User: What surface does the binder cover on this target, a bacterial DUF5615 domain-containing protein?

Advisor: It covers one side of a helix, the neighbouring strands and a loop near the C-terminus, a mix of hydrophobic and charged residues. All structures and outcomes here are computed predictions, not laboratory measurements.

User: Here are the sequences.

Target: MRFLANENVPAAVVDRLRELGHDVAWIRVENPGWPDRKILQRAVTEDRILITFDKDFGALAFHAGLPASSGIILLRLNASSPEELATRVAAALESSITWAGCFAVVEDDRIRVRPLPGPRA

Starting binder: SNNDDMADMYRATAEYYAKILEENGPEALLEALANDLGKMKPKAKEAVKKYGPKAKPIEGLSVAELKGLNEDELEKVLDELEDIVESIVREAQ

Predicted structure:
């Protein structure tokens, strides 16, 4: 899959996903300090699923109606280390969930998935 | 595990659909739901177009009724809206 990792996603997560064969772009390296709106726009333009801890990306999609057609993964995992977080994220991505075009919340005990709004007139 | 972390997003989504129902009616709501569900349920748009007018009425969805709901209650509202489209897809089989 193709991902865009937000700035505060740890290197261990990015490295693990790349080792598994995913195409991961990383805001920390490529676009440090970008506002959330530009990050979301890049994700959609490049057809990358956004990985983030920041629920404000959901607000941009649902409240402000910004395009989010590539999908958003919101991390809500209580991992004790970046390596544990990387293991938990990699395991979640093995599920049969439709990640692209969805808003997914990855929690310790479940993954909650909702459709993202389509294009609005 | 659940608290109010997601409640604002679920409320905004439910209010979006409630406004469509209030302003444009149940057929417009079904179309919006089918469009938004399209990646998860590829047959939803065609099924709603063909069978949507025969679906059960949508009841109890208004911005005012959503105002006091917690995260779990809002999630249930969204589940029920998705189930309406799912039932239409199932009848189209």
């Amino acid at each position: 899959m193709r991902f865009l990792a937000n700035e505060n996603v740890p290197a261990a997560v990015v490295d693990r996903l790349r080792e598994l064969g995913h195409d991961v772009a990383w805001i920390r390296v490529e676009n440090p300090g970008w506002p959330d709106r530009k990050i979301l726009q890049r994700a959609v333009t490049e057809d990358r699923i956004l990985i983030t801890f920041d629920k404000d990306f959901g607000a941009l999609a649902f409240h402000a109606g910004l395009p989010a057609s590539s999908g958003i993964i919101l991390l809500r995992l209580n991992a004790s280390s970046p390596e544990e977080l990387a293991t938990r994220v990699a395991a979640a991505l093995e599920s049969s969930i439709t990640w692209a075009g969805c808003f997914a919340v990855v929690e310790d005990d479940r993954i909650r998935v909702r459709p993202l709004p389509g294009p609005r007139a | 595990s659940n608290n109010d972390d997601m409640a604002d997003m679920y409320r905004a989504t439910a209010e979006y659909y409630a406004k469509i129902l209030e302003e444009n009616g149940p057929e417009a709501l079904l179309e919006a739901l089918a469009n938004d569900l399209g990646k998860m349920k590829p047959k939803a748009k065609e099924a709603v177009k063909k069978y949507g007018p025969k679906a059960k009425p949508i009841e109890g969805l208004s911005v005012a009724e959503l105002k006091g709901l917690n995260e779990d209650e809002l999630e249930k509202v969204l589940d029920e809206l998705e189930d309406i489209v799912e039932s239409i897809v199932r009848e189209a089989q």

Each round makes swaps in the current lead, the best binder so far. Is it a worse binder after Ala12Leu?

Advisor: Yes, it is predicted to bind worse. The swap enlarges a hydrophobic side chain in helix 1, but neither version docks convincingly, so contacts cannot explain the loss.

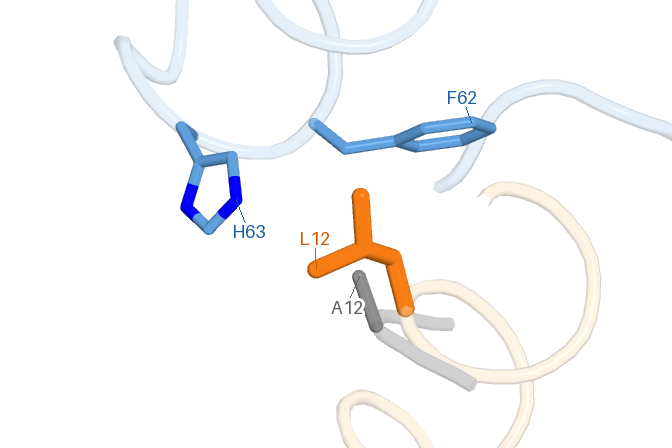
Ala12Leu near target Phe62 and His63, with the old side chain gray, the new one orange and target residues blue. Only one of the repeated predictions is pictured each time, with dashes for its possible hydrogen bonds; the text counts only contacts that most of the models share.

User: Does binding survive Asp5Asn, Ala12Lys and Tyr16Arg intact?

Advisor: No, predicted binding weakens. Helix 1 becomes more positive, and the binder still has no reliable placement.

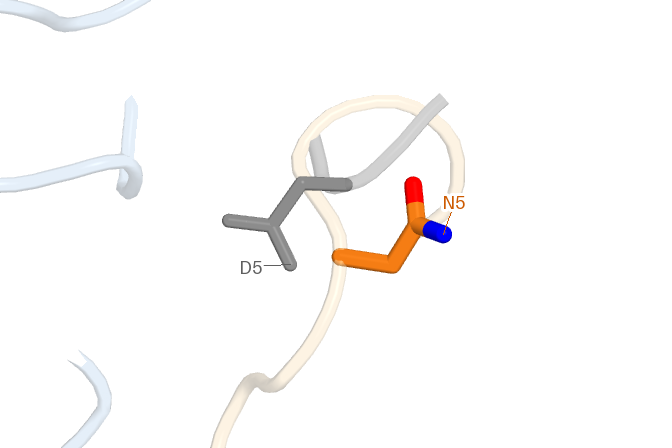
Asp5Asn, with the old binder overlaid on the new pose and no target residue nearby.

User: Is Leu21Gln favourable?

Advisor: It is predicted to be neutral. This helix 1 position turns polar, the docking stays uncertain, and the starting design remains the current lead.

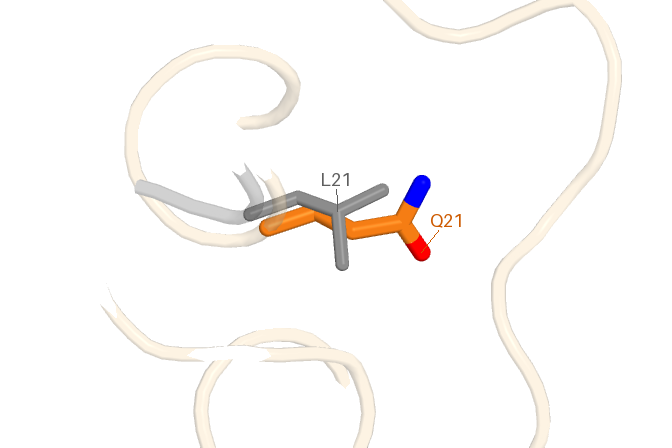
Leu21Gln, with no target residue close enough to draw.

User: Do Met6Tyr, Tyr16Trp and Asp36Val improve or worsen binding?

Advisor: They worsen it in the model. Larger rings in helix 1 and a lost charge in helix 2 yield no dependable interface.

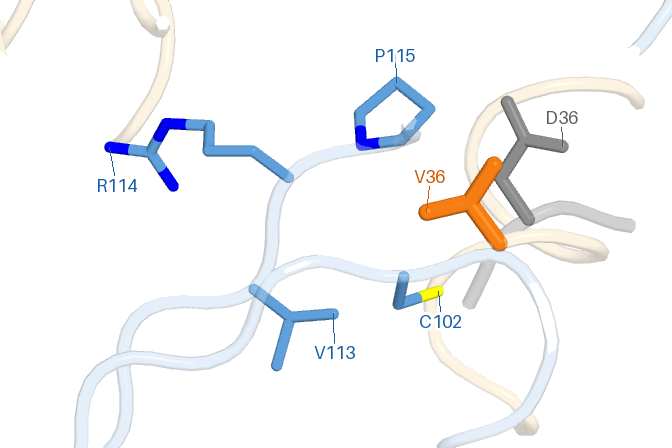
Asp36Val near target Cys102, Val113, Arg114 and Pro115, with the old binder overlaid on the new pose.

User: Is the binder worse after Tyr10Glu?

Advisor: Yes, it is expected to bind worse. An acid replaces a helix 1 ring, with no trustworthy pose to show why that hurts.

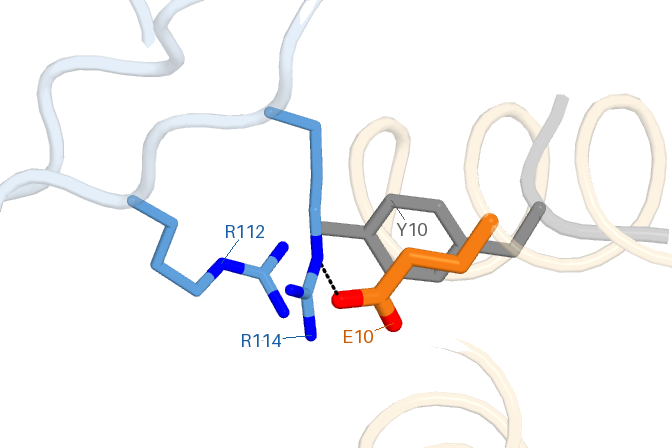
Tyr10Glu near target Arg112 and Arg114.

User: Does binding hold up under Asp5Asn, Tyr10His and Glu75Pro?

Advisor: No, computed binding weakens. Two swaps lie in helix 1, and the proline may disturb helix 5, but the pose remains unresolved.

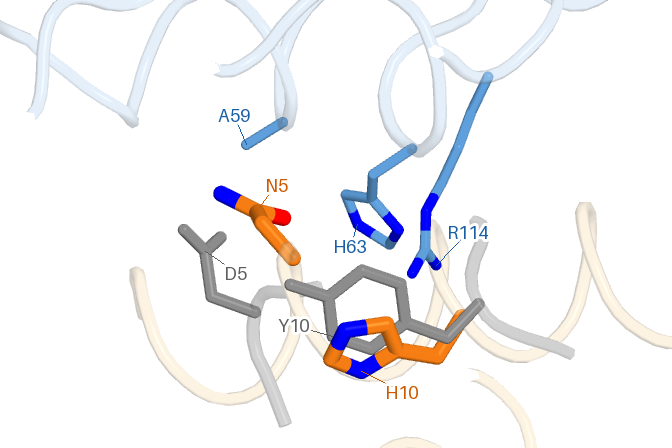
Asp5Asn and Tyr10His near target Ala59, His63 and Arg114, with the old binder overlaid on the new pose.

User: Is Met40His a favourable swap?

Advisor: No, the prediction is unfavourable. A flexible hydrophobic loop residue becomes a polar ring, again without credible contacts to compare.

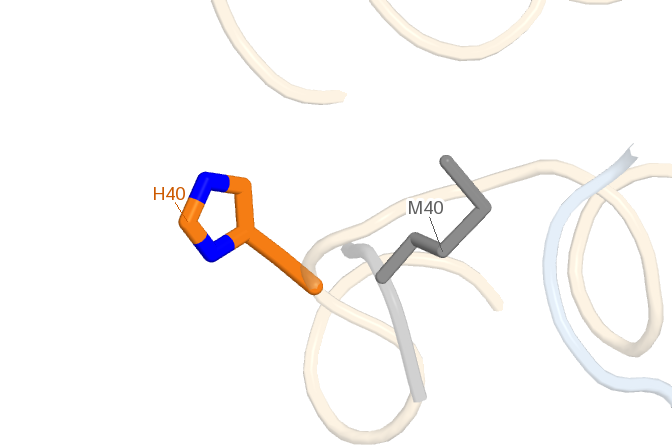
Met40His, with the old binder overlaid on the new pose and no target residue nearby.

User: Do Asn2Leu, Glu75Asp and Asp79Glu help or hurt?

Advisor: They hurt predicted binding. The N-terminal loop becomes more hydrophobic and two helix 5 acids trade lengths, leaving the docking unsettled.

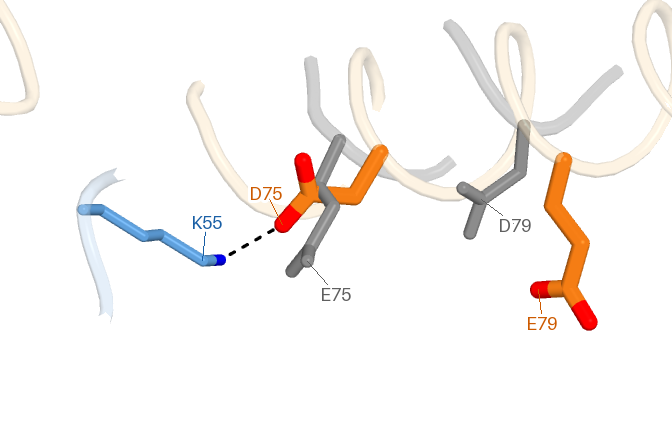
Glu75Asp and Asp79Glu with target Lys55, the old binder overlaid on the new pose.

User: Is the binder worse after Met9Ile, Thr13Met and Leu33Tyr?

Advisor: No, it is predicted to bind far better, and this becomes the current lead. A well-defined pose appears. In helix 1, Ile9 nestles against target Lys55, Gly58, Ala59 and Phe103, while Met13 meets Phe62 and Phe103. In helix 2, Tyr33 rests on target Pro115. Burying these hydrophobic surfaces plausibly anchors the binder, though no single swap can take the credit.

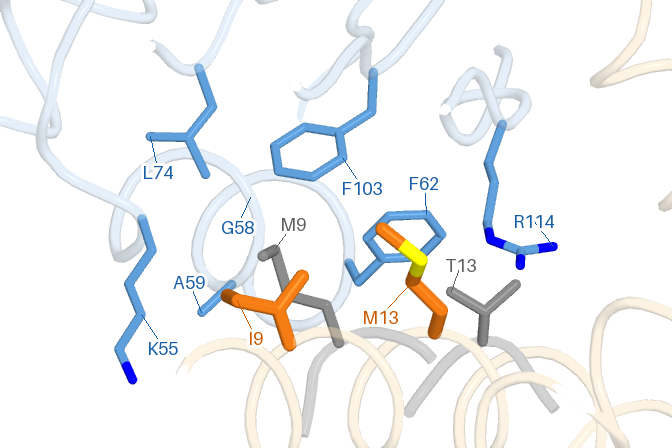
Met9Ile and Thr13Met among target Lys55, Gly58, Ala59, Phe62, Leu74, Phe103 and Arg114.

User: Does binding survive Tyr17Phe intact?

Advisor: No, it weakens in the model. This helix 1 ring keeps touching target Phe62 and adds Pro115, but the pose shifts. Despite some new contacts, binder Met6 loses target Phe103, and binder Asp36 trades target Leu116 and Pro117 for Pro115. The hydroxyl may help set the binder's position.

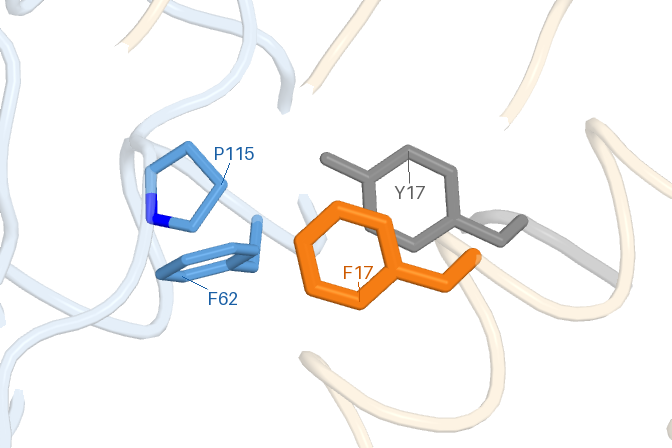
Tyr17Phe beside target Phe62 and Pro115.

User: Is Tyr17Leu favourable?

Advisor: No, it is predicted to be strongly unfavourable. Tyrosine lies against target Phe62, whereas with leucine the binder no longer docks reliably. Together with the previous round, this suggests that both ring and hydroxyl matter.

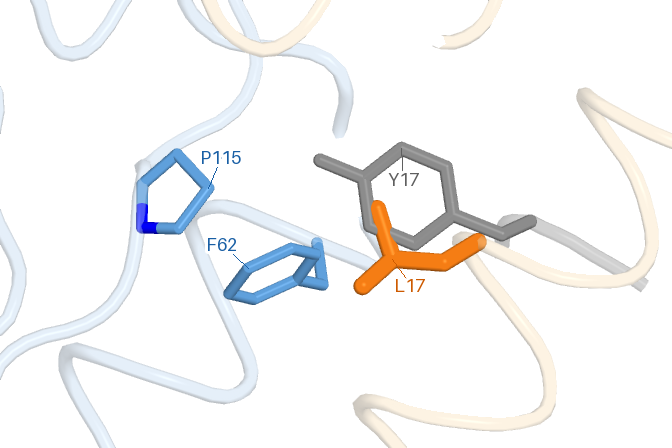
Tyr17Leu near target Phe62 and Pro115, with the variant overlaid on the earlier design's pose.

User: Do Asp8Ala, Ile9Val and Tyr10Met improve or worsen binding?

Advisor: They worsen computed binding. In helix 1, Ala8 gives up the salt bridge to target Lys55, and the smaller Val9 keeps Gly58 and Phe103 but loses Lys55 and Ala59. Position 10 only grazes a target arginine either way. The looser hold on the target helix probably outweighs new salt bridges from helix 5.

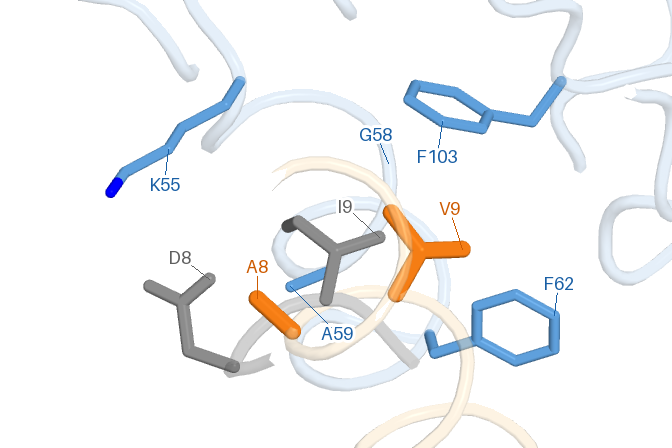
Ile9Val and Asp8Ala beside target Lys55, Gly58, Ala59, Phe62 and Phe103.

User: Is the binder worse after Tyr33Met, Leu37Val and Lys39Asn?

Advisor: No, it is predicted to bind about the same, so the current lead stays. In helix 2, Met33 loses target Pro115 while Val37 keeps it. In the following loop, Asn39 hydrogen-bonds to the backbone of target Ala100, which lysine only brushes. Binder Tyr10 and Glu82 also gain polar contacts, so gains may offset the loss.

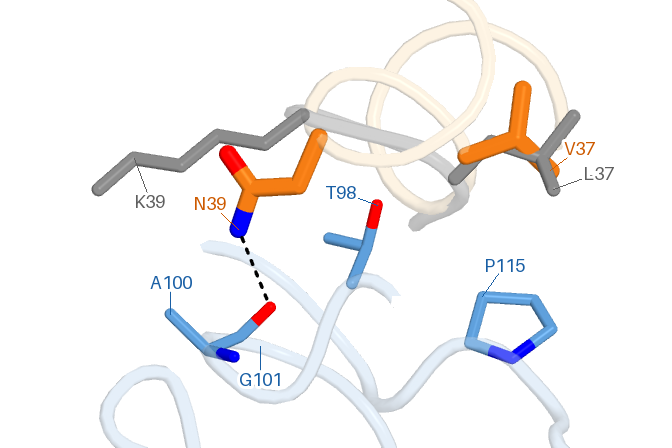
Lys39Asn and Leu37Val near target Thr98, Ala100, Gly101 and Pro115.

User: Does binding come through Met6Leu intact?

Advisor: Yes, and it is predicted to improve, making this the current lead. In helix 1, methionine touches target Leu74 and Phe103, whereas leucine touches Lys55, Leu74 and Val105. Binder Met13 loses target Phe103, but binder Tyr10 settles against target Arg112, and binder Glu71 and Glu82 form salt bridges with target Arg112 and Arg114. The branched side chain seems to seat the binder better on the strands.

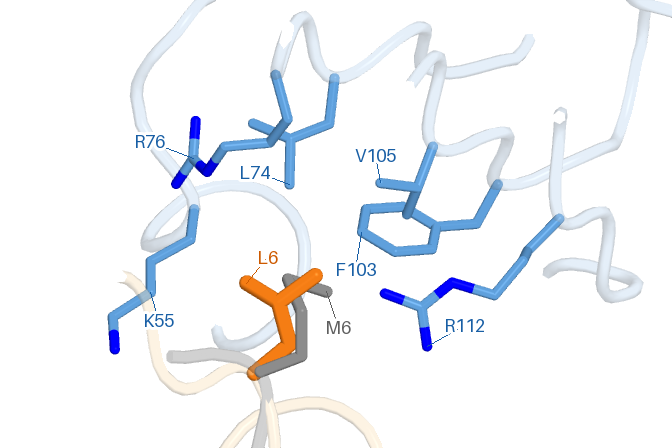
Met6Leu among target Lys55, Leu74, Arg76, Phe103, Val105 and Arg112.

User: Are Met13Trp, Asn35Lys and Asp36Glu favourable?

Advisor: No, they are strongly unfavourable in the model. Trp13 touches more of the target than methionine, but in helix 2, Lys35 loses a light contact with the C-terminal loop, and Glu36 loses target Leu116 and the salt bridge to Arg120. Binder Tyr16 also loses its hydrogen bond to target Arg120, and Leu6 and Tyr10 shed contacts. The added bulk may unseat the binder, but the three effects cannot be separated.

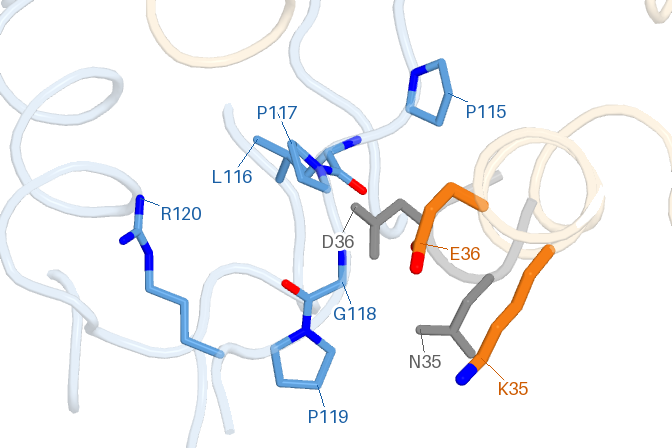
Asp36Glu and Asn35Lys along the target loop from Pro115 to Arg120.

User: Does Leu37Phe improve or worsen binding?

Advisor: Neither, the prediction looks neutral, and the swap is not kept. Both helix 2 side chains lean on target Pro115. Binder Met40 loses that proline, while binder Met13 and Lys39 pick up target Phe103 and Gly101, respectively. Position 37 appears tolerant of hydrophobic size.

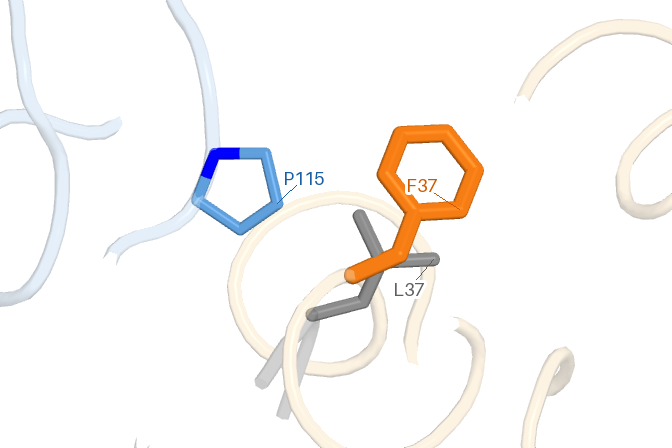
Leu37Phe beside target Pro115.

User: Is the current lead a worse binder after Ala12Leu?

Advisor: No, it is predicted to bind better, and the swap is carried forward. Alanine only skims target Phe62, whereas leucine reaches Ala59 and His63, and binder Ile9 gains contact with target Ala59. The same swap fares worse in the first round, so the extra hydrophobic surface probably pays only once helix 1 is anchored.

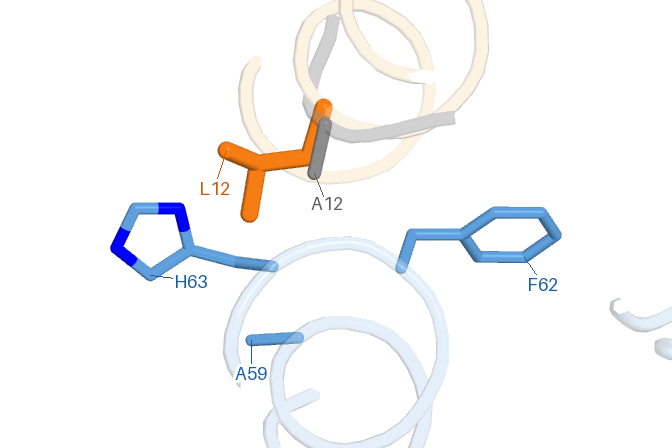
Ala12Leu beside target Ala59, Phe62 and His63.

User: Does binding survive Ile9Tyr, Glu75Tyr and Asp79Pro?

Advisor: No, predicted binding weakens greatly and the pose becomes unreliable. Tyrosine may be too large for Ile9's place against the target helix and Phe103. Helix 5 also gains a proline and loses two acids, Glu75 pairing with target Arg112 and Arg114, and Asp79 with Arg114. Any of these could be responsible.

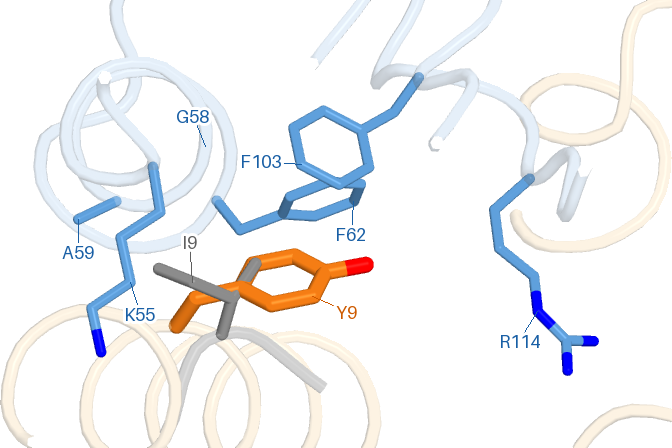
Ile9Tyr near target Lys55, Gly58, Ala59, Phe62, Phe103 and Arg114, with the variant overlaid on the earlier design's pose.

User: Is Tyr33Val favourable?

Advisor: No, it is computed to be unfavourable. The short valine in helix 2 loses target Pro115, and binder Glu75 stops packing against target Arg112. A ring seems suited to reaching the proline. Methionine also misses it, though the accompanying swaps may compensate there.

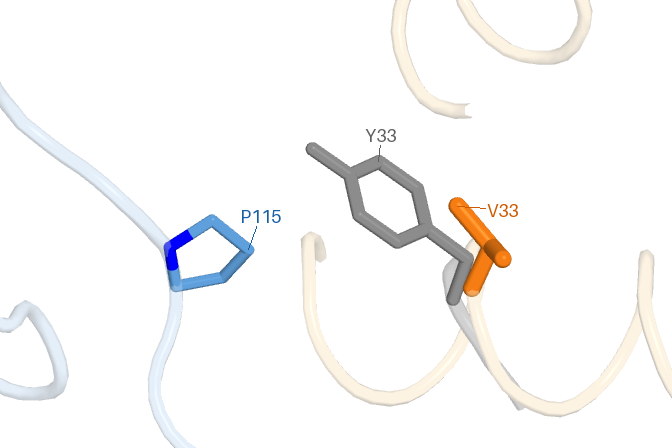
Tyr33Val beside target Pro115.

User: Which design comes out best overall?

Advisor: The one carrying Met6Leu, Met9Ile, Ala12Leu, Thr13Met and Leu33Tyr. It has a confidently modelled interface and is predicted to bind far better than the start.

Final binder: SNNDDLADIYRLMAEYYAKILEENGPEALLEAYANDLGKMKPKAKEAVKKYGPKAKPIEGLSVAELKGLNEDELEKVLDELEDIVESIVREAQ

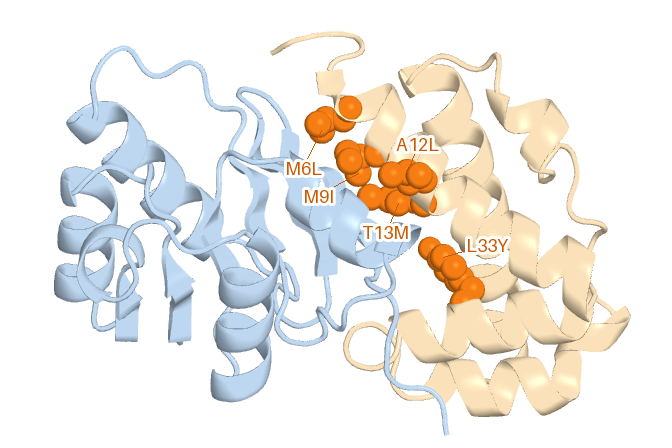
The final complex, with the target pale blue, the binder pale orange and side chains that differ from the start as orange spheres.

User: What does this target want from a binder?

Advisor: The predictions favour a hydrophobic stripe along helix 1: Leu6 against target Leu74 and Val105, Ile9 against Gly58, Ala59 and Phe103, Leu12 against Ala59 and His63, and Met13 against Phe62. Binder position 17 does best as tyrosine. Target Pro115 is covered by binder Tyr33, a hydrophobic residue at 37, and Met40.

Around that core, they favour acids facing the target's positive charges. Binder Asp5 pairs with target Arg76, Asp8 with Lys55, and Asp36 with Arg120, while binder Glu71, Glu75, Asp79 and Glu82 surround target Arg112 and Arg114.

They argue against replacing the tyrosine at binder position 17 or shrinking the one at 33. With less certainty, since these swaps come in groups, they also disfavour resizing Ile9, putting tryptophan at 13, lengthening Asp36, removing the paired acids and placing proline in helix 5.